# Fitting a helical minibinder to TsaE

How can a binder cover exposed hydrophobic side chains when charged groups lie all around them? This site on TsaE, a tRNA threonylcarbamoyladenosine biosynthesis protein from Acidithiobacillus, mixes aromatic and aliphatic residues with carboxylates, arginines and accessible backbone. Covering nonpolar surface is generally favorable, but a polar group that loses its water needs a new partner.

Target sequence: MDWDFPSADICQSWGAALAQTLRAPAVIYLEGDLGVGKTTLAQGILRALGVTQSIKSPTYTLLETYETKSGLAHHLDLYRLNDPEELEFIGIRDYLATPALWLIEWPERGKGHLPGADLKLHLHIQADARHHLSATAQHVRAEAWVQALPVDLASIT

Starting sequence of the 86-residue minibinder: DLEEFFDRYYEELERLYRRYERRMETGDEEEVYEEFFEEAWELVRRFYRELRRRFPRERRSDERRLIRRLFAYFKRLLKRLIRRLR

Predicted structure:
Amino acid sequence: MDWDFPSADICQSWGAALAQTLRAPAVIYLEGDLGVGKTTLAQGILRALGVTQSIKSPTYTLLETYETKSGLAHHLDLYRLNDPEELEFIGIRDYLATPALWLIEWPERGKGHLPGADLKLHLHIQADARHHLSATAQHVRAEAWVQALPVDLASIT
Amino acid sequence: DLEEFFDRYYEELERLYRRYERRMETGDEEEVYEEFFEEAWELVRRFYRELRRRFPRERRSDERRLIRRLFAYFKRLLKRLIRRLR
Repeated sequence: MDWDFPSADICQSWGAALAQTLRAPAVIYLEGDLGVGKTTLAQGILRALGVTQSIKSPTYTLLETYETKSGLAHHLDLYRLNDPEELEFIGIRDYLATPALWLIEWPERGKGHLPGADLKLHLHIQADARHHLSATAQHVRAEAWVQALPVDLASIT
Repeated sequence: DLEEFFDRYYEELERLYRRYERRMETGDEEEVYEEFFEEAWELVRRFYRELRRRFPRERRSDERRLIRRLFAYFKRLLKRLIRRLR
């Protein structure tokens, strides 16, 4: 299912809408090149789940964890990962023991060491500076989250 | 032993931080930050590799604890350095 946004600001609003329809525990992959809006989308989800403190990009720290109204959320950015085995530095297996929402940027860099996605979100910037988002559910549960999104978000031009 | 091995890497990471903290005052802040990240990350990676090479598998939970401690220190140093950019 696909959306076109006139600006990056709508990425935050789209994330906020998804936060209302998704059900933790969940794993969401955020795919796309630098600057396409992955972090903005993640911030929109976290804000809608009640995170009020500063939300810092985990590009250098690998992982940042937040308490939300619906439980723990982990924001992971693997842009700088050279080897998936480096996820052992944060003790990722210990984090997996507790049900949580996972928001994972650059998931391809952690292949074989990440929880499997429930939902994959792919973003890119079109030639006219509009943002395009493709949502691919990996199973029926996640498909329901996407189908529950407001129709006006899907028809933004 | 394992704790001495950890202490050496912890001290080396601290020395690296102090060197880059001084460079932050005279260099391009973003470039200095990027270089620190790359060298410090490599130091943590070497610690992880040497742990697995030097110590038996029976110490596995101790090794995981120590790698997480070193990485936590690395994250604290990164956050301290980035505050100088603001």

The binder meets the site with its second and third helices. Each mutant is compared with the parent sequence, the best design so far, and its substitutions are carried forward only if it improves on that parent. All structures and binding effects here are computed rather than measured.

## 1. E4A+F74Y

Does E4A+F74Y leave the binder's affinity unchanged? No, predicted affinity actually increases, and the mutant becomes the parent sequence.

In helix 3, Phe74 only grazes the target's Tyr60, whereas Tyr74 hydrogen-bonds to that residue's backbone. Position 4, in helix 1, has no lasting target contact before or after. The new bond plausibly explains the gain, although the substitutions are not tested separately. Elsewhere, the binder's Tyr48 loses contact with the target's Glu88.

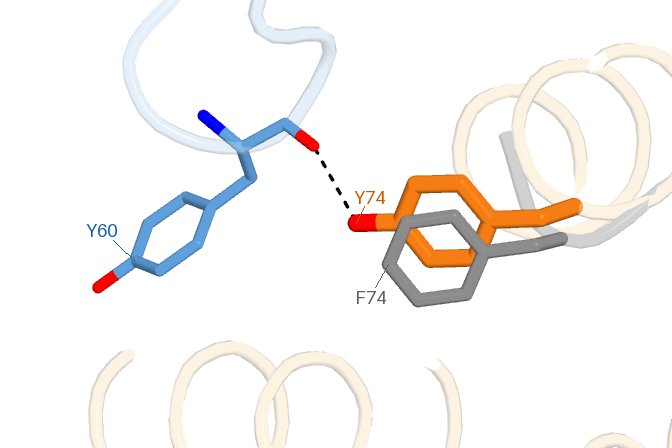
F74Y beside the target's Tyr60, with the old side chain in gray, the new one in orange and the target in blue. Throughout, dashed lines are the polar contacts of just the one model drawn; only those that persist from model to model count as bonds in the text.

## 2. F71Y

Should F71Y go into the affinity-maturation round? Yes; it is predicted to boost binding and joins the parent sequence.

Phe71, in helix 3, rests against the target's Leu62, Phe89 and Ile90. Tyr71 keeps the Ile90 contact and hydrogen-bonds to the target backbone at Thr61 and Leu63. Tyrosine seems suited to this boundary, offering a ring to the nonpolar side chains and a hydroxyl to the backbone.

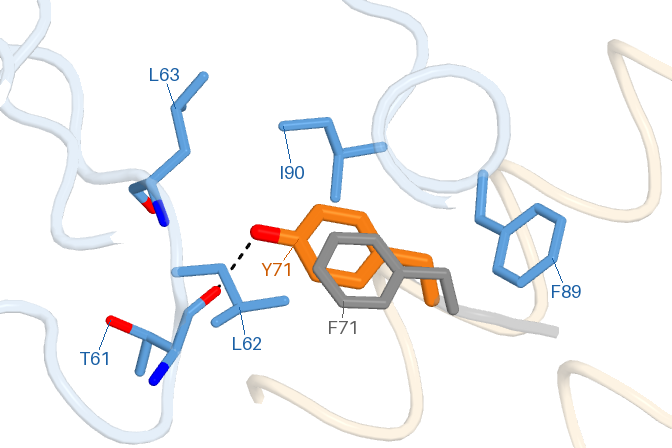
F71Y among the target's Thr61, Leu62, Leu63, Phe89 and Ile90.

## 3. E34Q+R45E

Is the interaction likely to be reinforced by E34Q+R45E? No, it is predicted to be severely undermined.

In the parent's helix 2, Glu34 forms a salt bridge with the target's Arg80, and Arg45 with the target's Glu86. The mutant docks differently, with Gln34 bonding to the target's Thr40 and Gln43, and Glu45 touching its Pro6. Losing those charge pairs and pointing an acid toward Glu86 probably disfavors the original site.

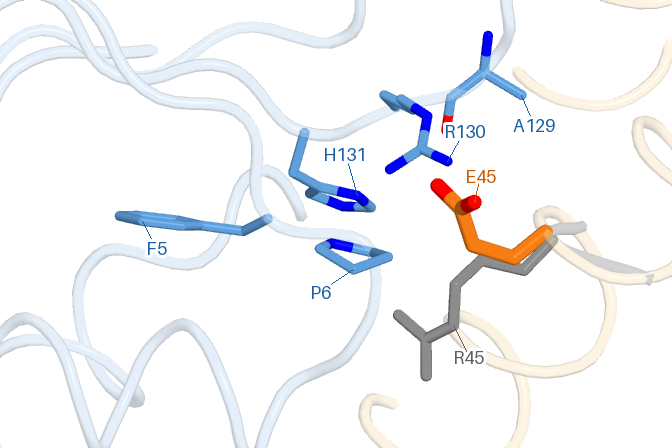
R45E, with the old binder laid onto the new pose, near the target's Phe5, Pro6, Arg130 and His131.

## 4. E34M+R45H

Would E34M+R45H be a stronger or a weaker candidate for binding? Much weaker, according to the prediction.

Met34 still touches the target's Tyr60 but cannot pair with its Arg80. His45 stays against the target's Glu86 and Phe89, with a hydrogen bond replacing the salt bridge. The binder's Glu30 also lets go of Tyr60. Charge pairing appears to matter here, though neither substitution can be blamed alone.

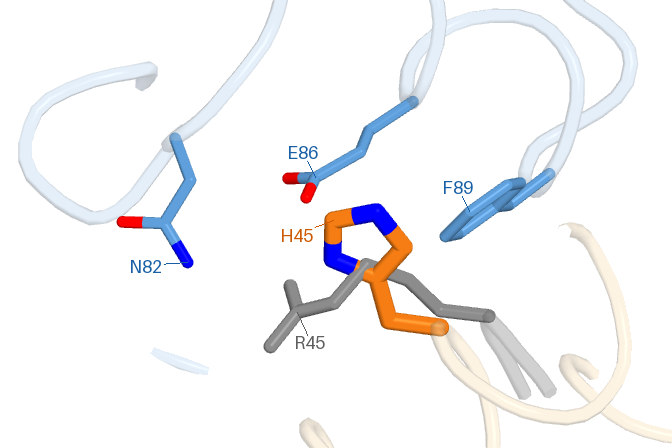
R45H beside the target's Asn82, Glu86 and Phe89.

## 5. F37W

How does F37W compare with the parent sequence in affinity? It is predicted to fall far short.

Phe37, in helix 2, fits against the target's Tyr60, Leu62 and Arg80. Trp37 loses Leu62, and the hydrogen bond to Tyr60 passes from the binder's Glu30 to its Glu34, which no longer lies against Arg80. The larger ring may disturb the fit of its neighbors.

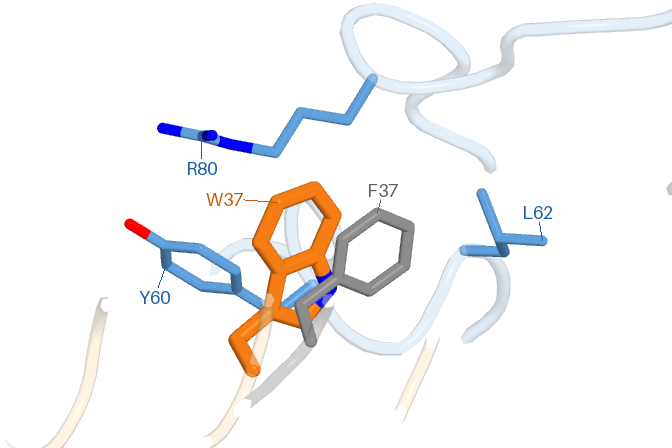
F37W among the target's Tyr60, Leu62 and Arg80.

## 6. V44L+R68K

Does the V44L+R68K mutant bind less or more avidly than the parent? More avidly in the model, so both substitutions are carried forward.

Leu44, in helix 2, meets the target's Phe89 as valine does, perhaps more snugly given its longer reach. Lys68, in helix 3, retains arginine's salt bridge to the target's Asp94 and contact with Gly91, but leaves Ile90. The binder's Lys75 gains a salt bridge to the target's Glu64. Either substitution could supply the benefit.

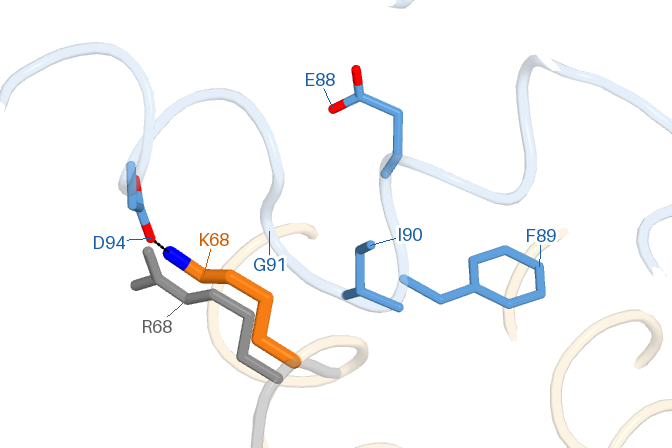
R68K near the target's Ile90, Gly91 and Asp94.

## 7. E30D+L44D

Does E30D+L44D leave affinity intact? No, predicted affinity drops sharply.

The mutant cannot be placed reliably on the target, so its contacts are unknown. In the parent's helix 2, Glu30 hydrogen-bonds to the target's Tyr60 and Leu44 covers the target's Phe89. A shorter acid might miss Tyr60, and burying a carboxylate against Phe89 would probably be costly.

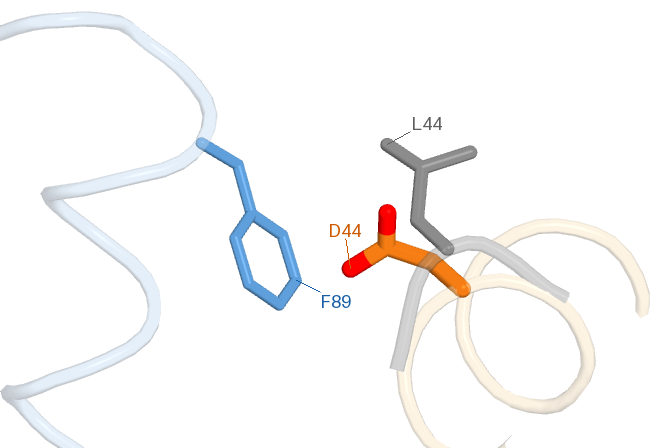
L44D beside the target's Phe89, with the mutant laid onto the earlier design's pose.

## 8. Y33F

Does Y33F belong in the affinity-maturation round? No; it is expected to undermine binding.

Either ring at this helix 2 position leans on the target's Tyr60, but with phenylalanine the binder's Glu30 and Glu34 stop packing against that residue. The hydroxyl has no hydrogen bond to the target in the parent, so its contribution may be indirect.

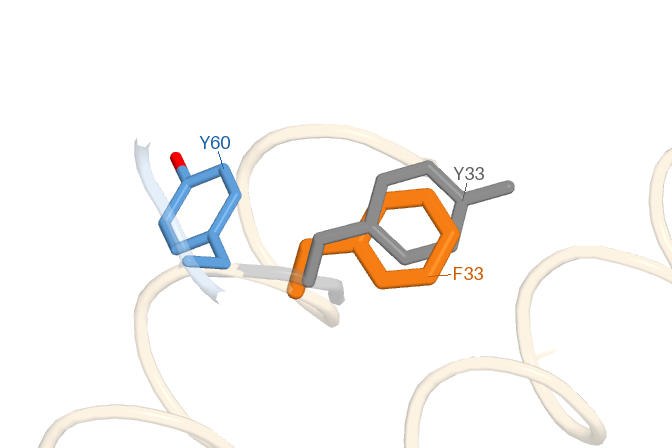
Y33F against the target's Tyr60.

## 9. Y33F+K68I

Is Y33F+K68I likely to reinforce the interaction? No, the modelled interaction weakens.

Phe33 again touches the target's Tyr60. Ile68 lies against the target's Gly91 and Asp94 without lysine's salt bridge, and the binder's Arg64 pairs with Asp94 instead. The binder's Tyr48 loses the target's Glu85. Since Y33F alone is also unfavorable, the decline cannot be assigned to K68I.

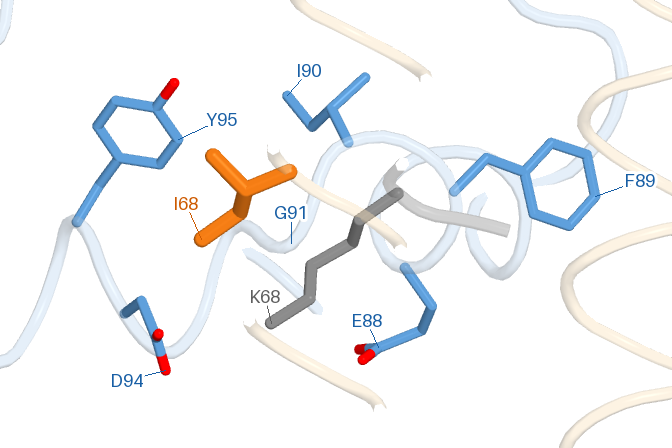
K68I near the target's Ile90, Gly91, Asp94 and Tyr95.

## 10. I67A

Would I67A make a stronger or a weaker candidate? Weaker, the computation suggests.

Ala67, in helix 3, still reaches the target's Phe89, but offers less nonpolar surface than isoleucine. The binder's Tyr48 also loses its hydrogen bond and packing with the target's Glu85. Thinner coverage of Phe89 is a reasonable explanation, since a contact can persist while contributing less.

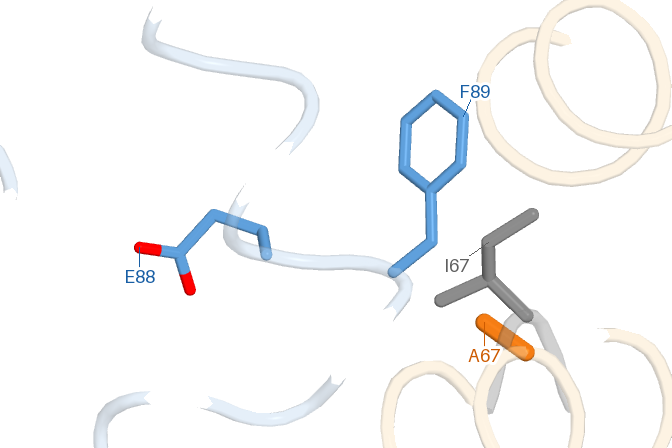
I67A beside the target's Glu88 and Phe89.

## 11. E38Y+L78Y

Where does E38Y+L78Y stand relative to the parent sequence? It closely matches the parent's predicted affinity and is not adopted.

Glu38, in helix 2, only brushes the target's Arg80, and Tyr38 finds no stable partner. In helix 3, Tyr78 covers the target's Tyr60 and Thr61 as leucine does. The binder's Phe37 gains the target's Leu62, while Tyr48 loses the target's Glu85. Both positions may be tolerant, or opposing effects may cancel.

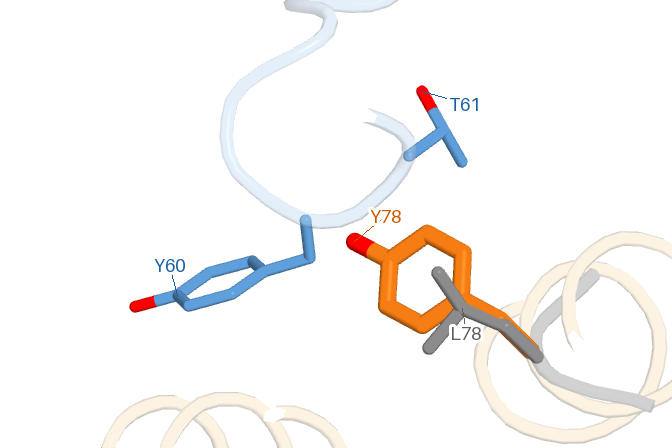
L78Y against the target's Tyr60 and Thr61.

## 12. K75T

Does K75T bind less or more avidly than the parent? About equally in the prediction, so the parent stays.

Lys75, in helix 3, touches the target's Thr61, hydrogen-bonds to its Leu63 backbone and pairs with its Glu64. Thr75 keeps only the Thr61 contact, which the binder's Leu78 loses. These losses do not explain the even result; perhaps lysine's polar bonds barely repay the cost of shedding water.

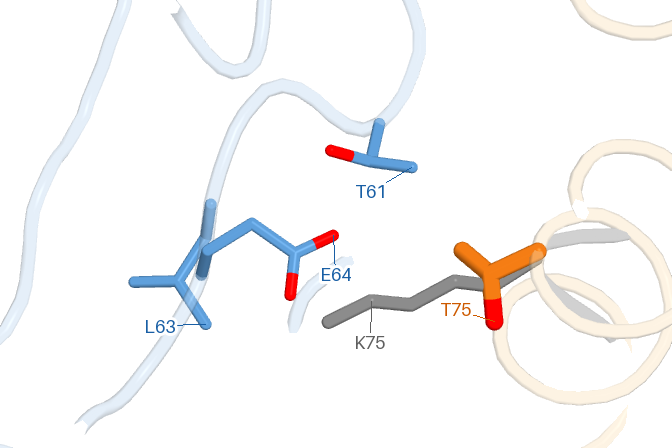
K75T near the target's Thr61, Leu63 and Glu64.

## 13. F37Y+Y71Q

Does affinity stay intact with F37Y+Y71Q? No, computed affinity falls steeply.

No trustworthy arrangement of the complex emerges. In the parent, Phe37 contacts the target's Tyr60 and Arg80, while Tyr71 bonds to the target's Thr61 backbone and rests on Phe89 and Ile90. An added hydroxyl could crowd the first position, and glutamine removes the ring from the second, but their shares are unresolved.

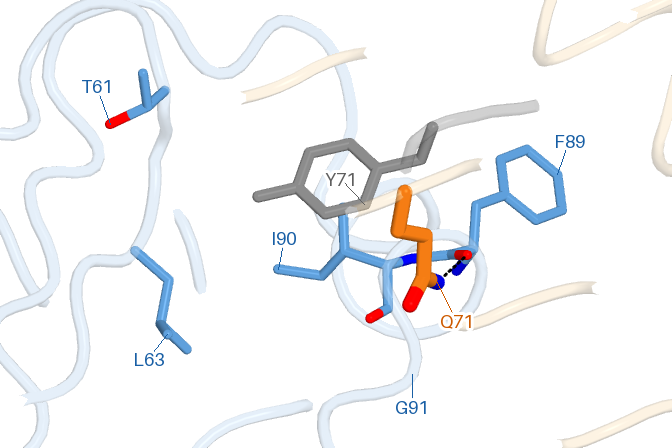
Y71Q with the target's Thr61, Leu63, Phe89 and Ile90.

## 14. L44Q

Should L44Q be taken into affinity maturation? No; it is predicted to weaken binding.

Gln44 remains against the target's Phe89, but a polar amide probably suits that ring less well than leucine does. The binder's Glu34 also slips off the target's Tyr60. New bonds from the binder's Arg64 and Tyr71, to the target's Asp94 and Leu63 backbone respectively, apparently do not compensate.

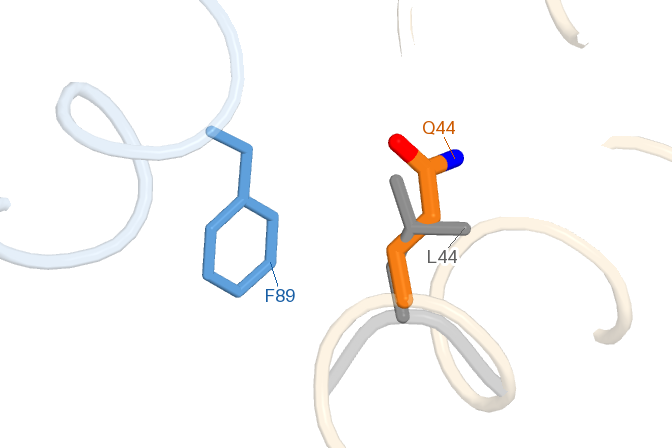
L44Q against the target's Phe89.

## 15. Y71I

Is the interaction likely to be strengthened by Y71I? No, it is expected to be greatly weakened.

Ile71 preserves contact with the target's Phe89 and Ile90 but cannot hydrogen-bond to the Thr61 backbone. Packing also lapses between the binder's Glu30, Trp41 and Leu44 and the target's Tyr60, Glu86 and Phe89, respectively. Hydrophobicity alone seems insufficient at this position.

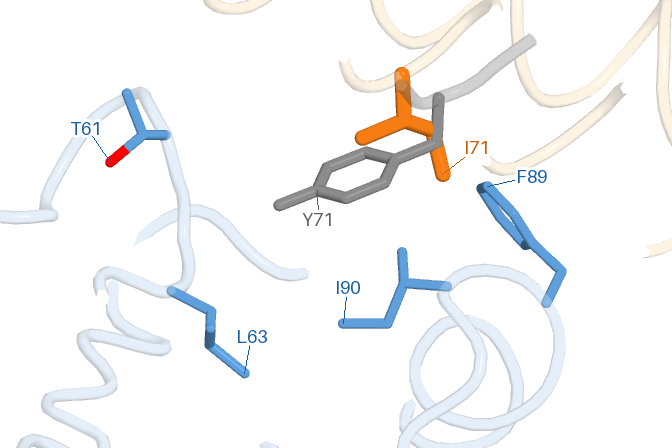
Y71I among the target's Thr61, Leu63, Phe89 and Ile90.

## 16. K68Y+Y74L

Would K68Y+Y74L be a stronger or a weaker binder? Far weaker, as modelled.

Tyr68 touches the target's Ile90 but gives up the salt bridge to Asp94. Leu74 loses the bond to the target's Tyr60 backbone and makes no persistent contact, and the binder's Glu30 leaves Tyr60 too. Losing polar anchors is the likely cause, though the substitutions cannot be judged individually.

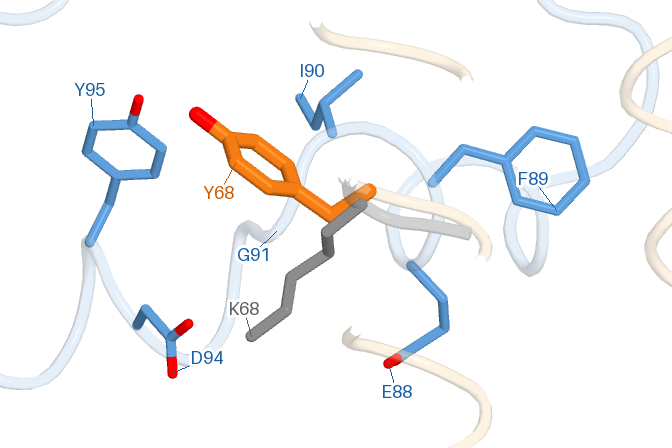
K68Y near the target's Ile90, Gly91 and Asp94.

## 17. W41V

How does W41V measure up to the parent sequence? Its predicted affinity is far lower.

Trp41, in helix 2, spans the target's Leu62, Glu86 and Phe89 and hydrogen-bonds to Glu86. Val41 scarcely reaches Glu86 and Phe89, and the binder's Arg45 stops packing against Glu86. Valine probably leaves a gap, and its side chain has no donor to replace the indole NH.

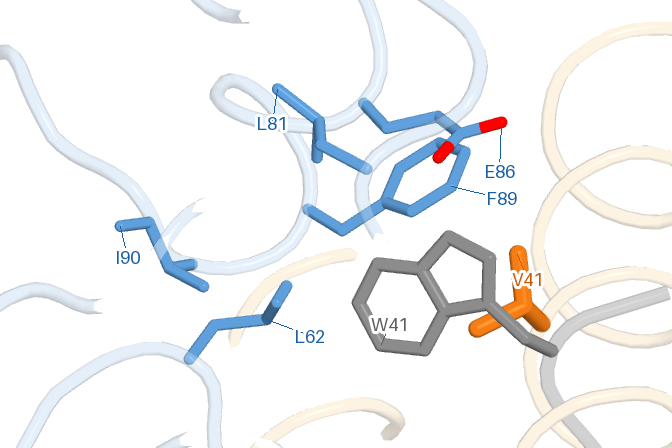
W41V among the target's Leu62, Leu81, Glu86, Phe89 and Ile90.

## What this target wants from a binder

The best design is mutant 6, which carries E4A+V44L+R68K+F71Y+F74Y. It is predicted to bind far better than the starting sequence, and its interface is modelled with confidence.

Final sequence: DLEAFFDRYYEELERLYRRYERRMETGDEEEVYEEFFEEAWELLRRFYRELRRRFPRERRSDERRLIKRLYAYYKRLLKRLIRRLR

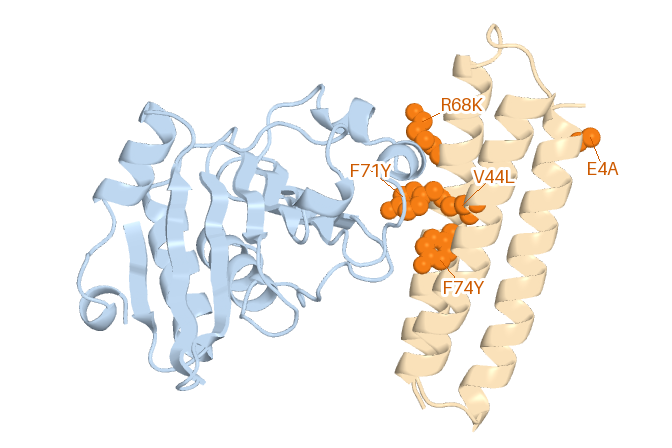
The final complex, with the target in pale blue, the binder in pale orange and side chains that differ from the start as orange spheres.

The predictions favor substantial nonpolar side chains around the target's Phe89, supplied by the binder's Trp41, Leu44 and Ile67. Tyrosines at binder positions 71 and 74 add hydrogen bonds to the target backbone at Thr61 and Tyr60, with the clearest evidence at 71. Around the target's Tyr60, the preferred binder rings are Tyr33 and Phe37.

Complementary charges border this core: the binder's Glu34, Arg45 and Lys68 face the target's Arg80, Glu86 and Asp94, respectively, although their value is inferred only from paired substitutions. Binder positions 38, 75 and 78 look more permissive.

The predictions argue against shrinking the binder's Trp41 or Ile67, enlarging Phe37, making position 44 polar, removing the hydroxyl of Tyr33 or the ring of Tyr71, and giving up the salt bridges of helix 2 together.